This site on a bacterial tetratricopeptide repeat protein poses a problem of mixed chemistry. Its helices and a connecting loop expose oily side chains among charged and polar ones, and a binder must cover the former without stranding the latter.

Target: MHDPEAHKLFIKGLTAFNQGKMLSALAHFEKADSIERSPLTTSYLALCIASQRGQIRKAISLCEEAIQADPETPAHYLNLGKVYLLGHNKEEAIRVFREGLKYEVNQMIIDELVKLETRKPPVIRFLARDNPLNKYLGILLKKLGLR

Starting antibody Fv: VH: DVQLQESGPSLVKPSQTLSLTCSVTGDSSSIYGWSWIRKFPGNRLEYMGYVFDDGRTYYNPSLKSRISITRDTSKNQYYLDLNSVTTEDTATYYCANNGPWYWGQGTLVTVSA VL: DIVLTQSPATLSVTPGNSVSLSCRASQSVDIMLHWYQQKSHESPRLLIKYISERNSGIPSRFRGRGRGTRFRLSINSVETEDFGMYFCQQNQSRPWTFGGGTKLEIK

Modelled complex:
């Protein structure tokens, strides 16, 4: 991000976001984005839009735009995974969280995966969560000796 | 509940390789990686490195040519090898899971002739 | 390397009183600043993650605050079980680093 005012607004947005002040964060990120669109501003804005306005499909599209422009930054995958959780899509959240760990270890992404109690799709852990793909996959993996 | 236990020699001679094992008992299905951290005399802590559950590693650059962190998931064991030790490597060694969140009991390793 | 400087090195307090421990980072660590307690003959225990989020089972008398490069851990109404070492830790930038610690001891 090159514009100083956009950067200042983005930092204010992050501060509000980390304090749980989501409407304030959204307002600051919208202003920053209106001055200079950047990958970090876009993915944080997307999460705020999903959280505050319920616009899950729009938020996914914005996070994917940020990832396309900046694929090695874990924050985009963290934000997209959270958007998927808000949209009740646990399977996609796990997938993108794991993708975010591809380039470096990120503690916040690990914390999200631990909350979901999945490192691999273990059959036992997911049976109580109504995940039929995990059930069949676990049976197959056991048969192949991979689990 | 997950329990971590470090094991290995308490005394290692200079120039040898220090080899430690972290053994895990309990439900490990929510573990995404393992860290090694050491505490020197005088309370200085150093994060040594990390092995992720898919085998990727990160090593502190100060140790990169000497350190190896590996795993055997079939035994629920995680290993630290530190080559060419000196008396400066005397420390209490800890393993920890999922970054530095949850630590084992620690094992004191003295490097002495 | 990001250097974390903790002060004071030792803090003497009578149980029931409140204290504040300082951690300063040589550069911004965003929210990736965490606090640990280590009592004698025990392993470090995570107290606070991400500046202010108490770990599971940590009493509400422990509170973290700060931003950017300046952070504090507060302990309201110190209890006898609180004496020991306190470390801050950052994992914003590799290598991940710890502060030098503050010893909390009975006055």

Heavy and light chain residues carry H: and L:, numbered sequentially along each chain; target residues have no prefix. Every structure and binding outcome here comes from prediction rather than measurement.

## Variant 1

Problem: Neither H:S28 nor H:G33 steadily touches the target. What follows from S to T at position H:28 and G to L at position H:33?

Solution: The modelled interface improves greatly, and both mutations enter the running best. H:L33 packs on V105, while H:T28 makes no steady contact. L:N91 gains a hydrogen bond to Q107, and L:K49 loses its salt bridge to D111. Covering the oily valine probably helps, though neither mutation is tested alone.

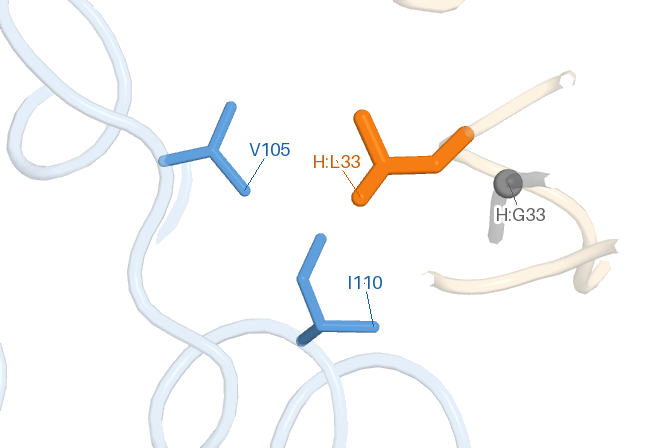
G to L at position H:33, with the old residue gray, the new orange, and target V105 and I110 blue. Here and below, any dashes link polar atoms that lie close in one sampled model; a bond that most other predictions lack is treated as absent in the text.

## Variant 2

Problem: H:F52 packs on L101. L:Y50 packs on M108 and D111 and hydrogen-bonds to D111 and the backbone of Q107 and M108. How do F to W at position H:52 and Y to H at position L:50 fare?

Solution: Predicted affinity falls sharply. H:W52 additionally reaches V105 and I110, but L:H50 only packs on Q107 and M108. The lost hydrogen bonds may outweigh the added packing.

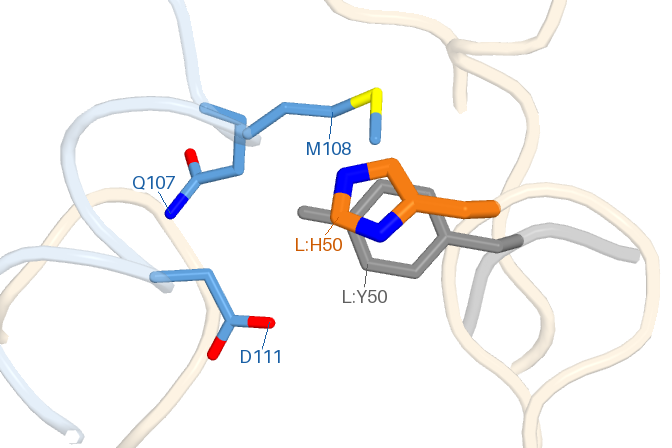
Y to H at position L:50, beside Q107, M108 and D111.

## Variant 3

Problem: Framework residue L:K49 grazes D111. What if K to Q at position L:49 accompanies Y to H at position L:50, replacing that hydrogen-bonding tyrosine?

Solution: The variant is predicted to bind worse. L:Q49 still grazes D111. L:H50 packs on M108 and bonds to D111 but, perhaps being too short, misses the backbone. The L:N91 bond and a salt bridge from H:D53 to R98 also disappear.

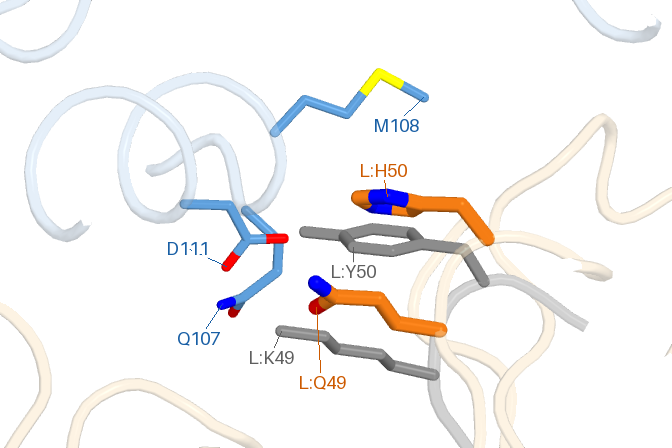
K to Q at position L:49 and Y to H at position L:50, near Q107, M108 and D111.

## Variant 4

Problem: H:Y32 packs on L113 and V114 and hydrogen-bonds to E117. What comes of Y to Q at position H:32, again with Y to H at position L:50?

Solution: The modelled interface deteriorates badly. H:Q32 touches only I110, and L:H50 only M108. Glutamine probably covers the oily helix face poorly, although the histidine may share the blame.

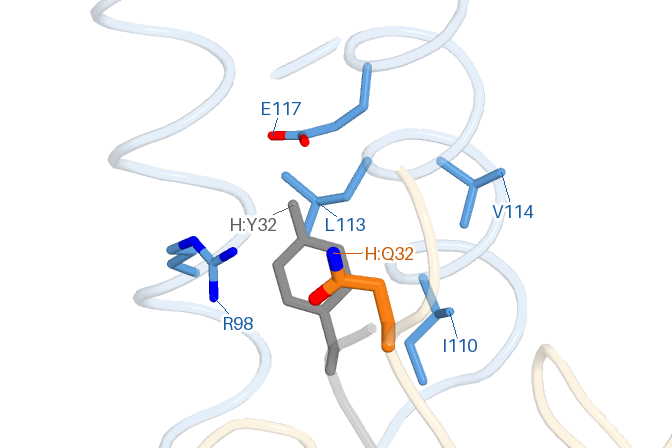
Y to Q at position H:32, among R98, I110, L113, V114 and E117.

## Variant 5

Problem: H:Y32 lies against L113, V114 and E117, while H:G99 brushes Q107. What happens with Y to F at position H:32 and G to Y at position H:99?

Solution: There is a steep fall in predicted affinity. H:F32 packs on I110, L113 and V114, and H:Y99 bonds to the backbone from V105 to Q107. However, H:N98 loses Q107 and I110, and L:Y50 its Q107 bond. The bulky newcomer at H:99 seems to displace its neighbours.

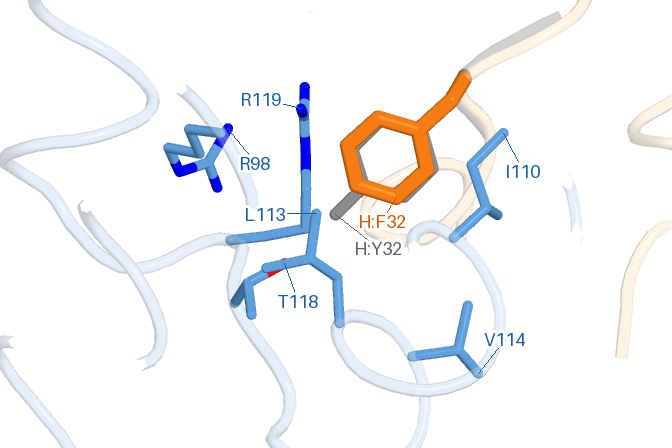
Y to F at position H:32, the old binder overlaid on the new pose, with R98, I110, L113, V114, T118 and R119.

## Variant 6

Problem: H:L33 covers V105, and L:Y50 bonds to D111 and nearby backbone. What do L to Y at position H:33 and Y to R at position L:50 bring?

Solution: Predicted binding is worse. H:Y33 keeps V105 and bonds to Q107, while L:N91 loses its bond there. L:R50 packs on M108 and forms a salt bridge with D111, but charge pairing apparently cannot replace tyrosine's backbone bonds.

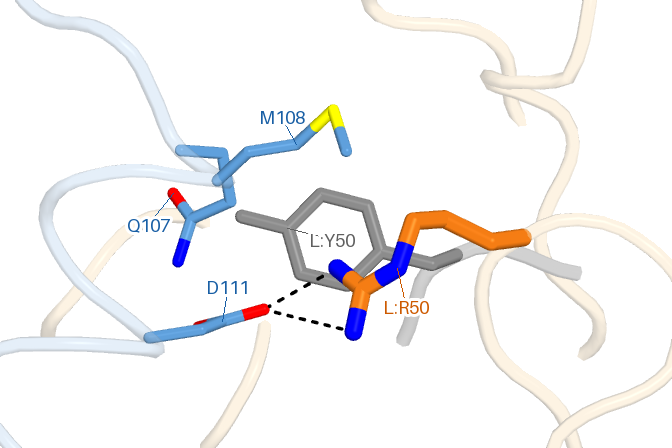
Y to R at position L:50, beside Q107, M108 and D111.

## Variant 7

Problem: L:D30 has no steady contact, and L:N91 hydrogen-bonds to Q107. How do D to S at position L:30 and N to S at position L:91 compare?

Solution: Predicted affinity is about unchanged, and the running best stays. L:S30 remains out of contact and L:S91 only skims Q107, suggesting that this hydrogen bond is dispensable.

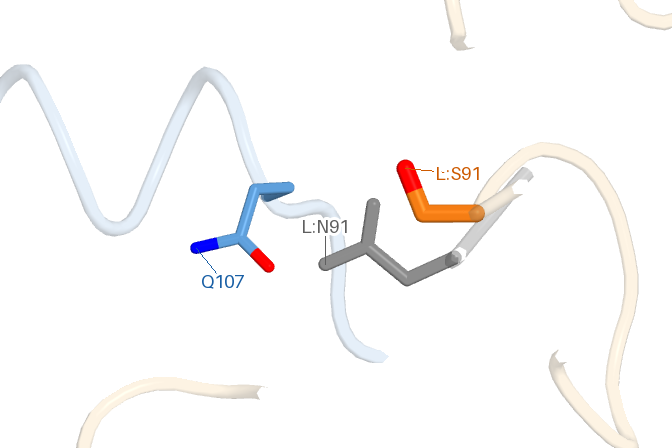
N to S at position L:91, next to Q107.

## Variant 8

Problem: H:Y32 packs on L113 and V114 and bonds to E117; H:Y50 packs on V105. What results from Y to F at both positions, H:32 and H:50?

Solution: The modelled interface improves, making this the running best. H:F32 gives up the hydrogen bond but packs on R98, L113, V114 and E117, while H:F50 keeps V105. Rings without hydroxyls may bury more cheaply here, though the credit cannot be divided.

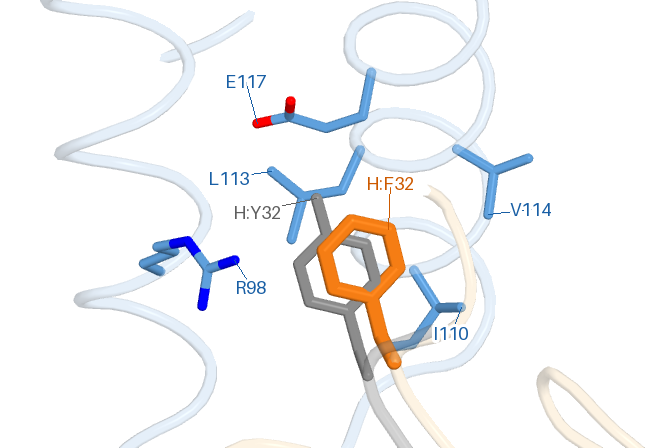
Y to F at position H:32, among R98, I110, L113, V114 and E117.

## Variant 9

Problem: H:G99 grazes Q107, which L:N91 packs on and bonds to. What is the effect of G to L at position H:99 and N to M at position L:91?

Solution: This pair is predicted to bind far worse. Both new side chains pack on Q107, but its hydrogen bonds to L:91 and the H:N98 backbone vanish. Oily bulk probably crowds the glutamine and leaves it unsatisfied.

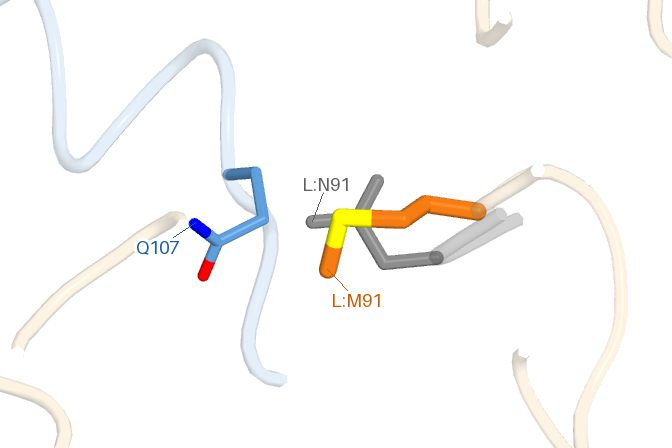
N to M at position L:91, next to Q107.

## Variant 10

Problem: H:R56 packs on K102 and bonds to the backbone of L101 and K102; H:P100 brushes Q107. Where do R to Y at position H:56 and P to I at position H:100 lead?

Solution: Predicted affinity drops heavily. H:Y56 keeps only the K102 packing, H:I100 grazes V105, and the binder shifts, breaking the bond from H:W101 to D111. Losing arginine's backbone grip or proline's rigidity could be responsible.

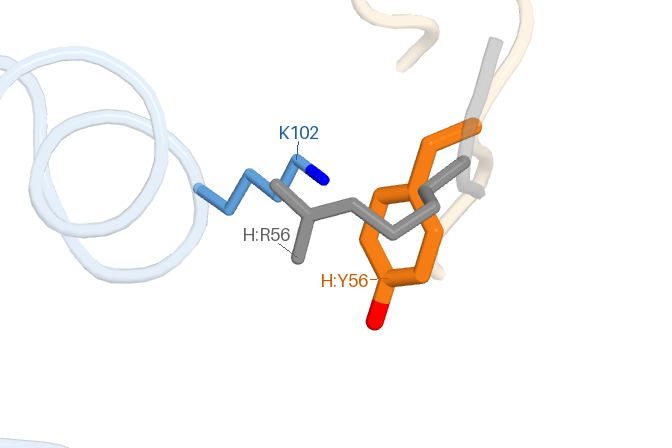
R to Y at position H:56 near K102, the old binder overlaid on the new pose.

## Variant 11

Problem: L:N91 bonds to Q107, and L:W96 lightly touches V105 and Q107. What follows from N to Y at position L:91 and W to Q at position L:96?

Solution: The modelled interface deteriorates markedly. L:Y91 still bonds to Q107, but L:Q96 has no steady contact, the pose moves, and H:F32 and H:D53 lose R98. The tyrosine may be too large, or the tryptophan may have supported the loops.

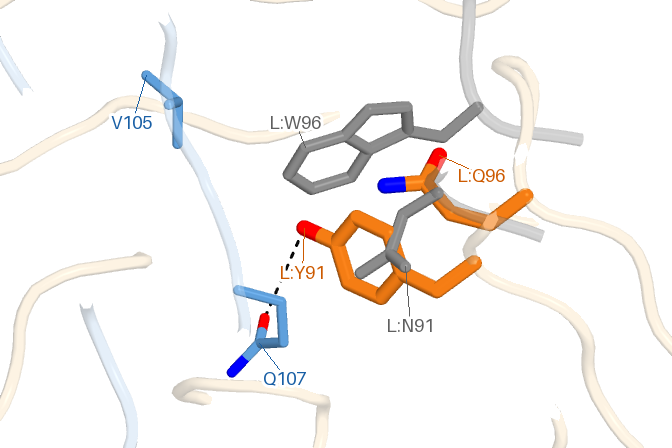
N to Y at position L:91 and W to Q at position L:96, with V105 and Q107.

## Variant 12

Problem: L:Y50 holds M108 and D111, while L:W96 skims V105 and Q107. How do Y to Q at position L:50 and W to V at position L:96 fare?

Solution: Predicted binding is far worse. No confident pose emerges, so contacts cannot explain the result, though removing two aromatic rings plausibly undermines the fit.

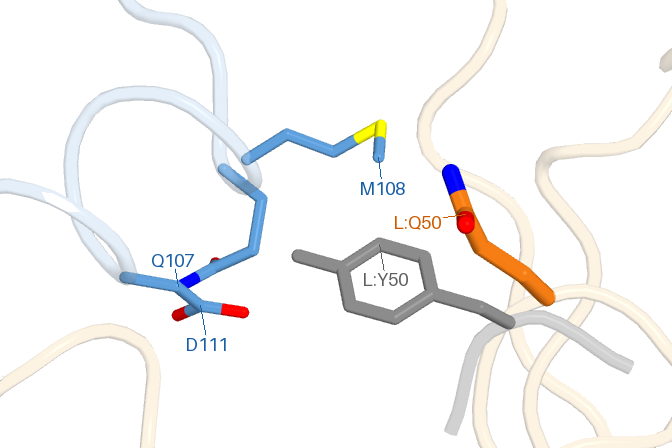
Y to Q at position L:50, overlaid on the earlier pose, with Q107, M108 and D111.

## Variant 13

Problem: H:F32 packs on R98, L113, V114 and E117, and H:R56 grips the L101 and K102 backbone. What about F to Y at position H:32 with R to I at position H:56?

Solution: Predicted affinity falls. H:Y32 keeps most of the packing and bonds to E117, but H:I56 loses steady contact. Isoleucine cannot donate arginine's hydrogen bonds, a likely cost alongside any from the restored hydroxyl.

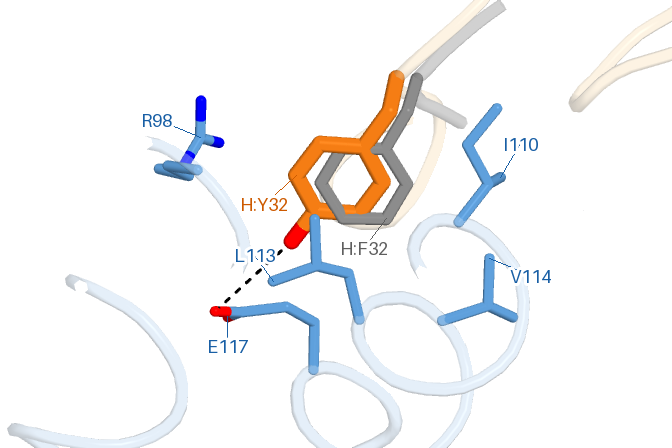
F to Y at position H:32, among R98, I110, L113, V114 and E117.

## Variant 14

Problem: H:F52 packs on L101 and I110, and L:N91 bonds to Q107. What comes of F to Y at position H:52 and N to I at position L:91?

Solution: The modelled interface deteriorates greatly. H:Y52 trades I110 for V105, and L:I91 merely packs on Q107. The binder shifts, losing the H:D53 salt bridge and H:N98 backbone bond. Either the added hydroxyl or the branched isoleucine may disturb the fit.

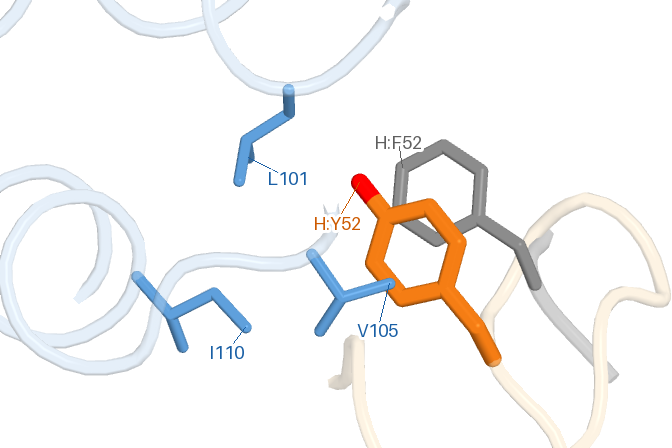
F to Y at position H:52, with L101, V105 and I110.

## Variant 15

Problem: H:S30 packs on T118, and L:Y50 on M108 and D111. What happens with S to R at position H:30 and Y to V at position L:50?

Solution: The variant is predicted to bind much worse, and its pose is too uncertain to show contacts. Valine offers neither tyrosine's reach nor its hydroxyl, though the arginine may also interfere.

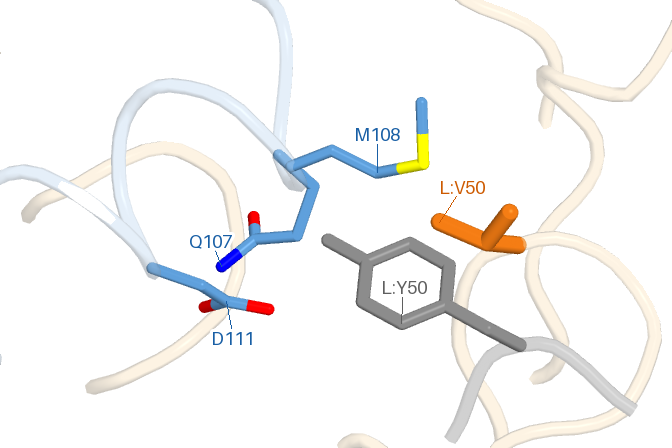
Y to V at position L:50, beside Q107, M108 and D111.

## What the predictions favor

Variant 8 is the best overall, carrying H:T28, H:F32, H:L33 and H:F50. Its modelled interface is confident, and it is predicted to bind far better than the start.

Final Fv: VH: DVQLQESGPSLVKPSQTLSLTCSVTGDTSSIFLWSWIRKFPGNRLEYMGFVFDDGRTYYNPSLKSRISITRDTSKNQYYLDLNSVTTEDTATYYCANNGPWYWGQGTLVTVSA VL: DIVLTQSPATLSVTPGNSVSLSCRASQSVDIMLHWYQQKSHESPRLLIKYISERNSGIPSRFRGRGRGTRFRLSINSVETEDFGMYFCQQNQSRPWTFGGGTKLEIK

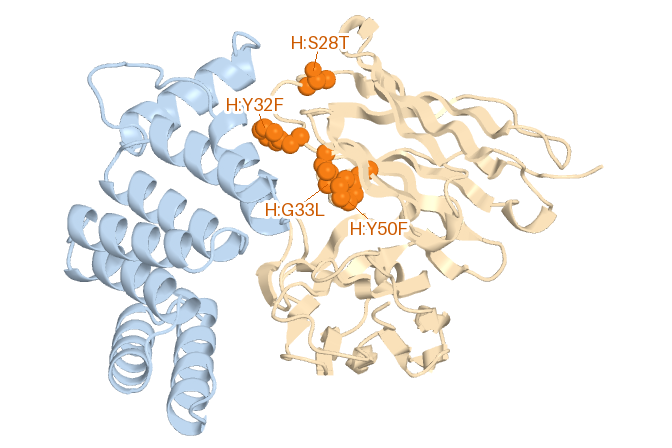
The final complex, target pale blue and binder pale orange, with side chains that differ from the start as orange spheres.

The predictions favor hydrophobic cover from the heavy chain: phenylalanine at H:32 over L113 and V114, leucine at H:33 and phenylalanine at H:50 against V105, and phenylalanine at H:52 on L101 and I110. Polar anchors complete the fit: L:Y50 and H:W101 on D111, H:R56 on the L101 and K102 backbone, H:D53 on R98, and the H:N98 backbone on Q107.

Because mutations come in pairs, individual blame remains inferred. Still, the predictions favor keeping tyrosine at L:50, arginine at H:56 and tryptophan at L:96, and avoiding bulk around Q107, where glycine suits H:99 and a small polar residue suits L:91.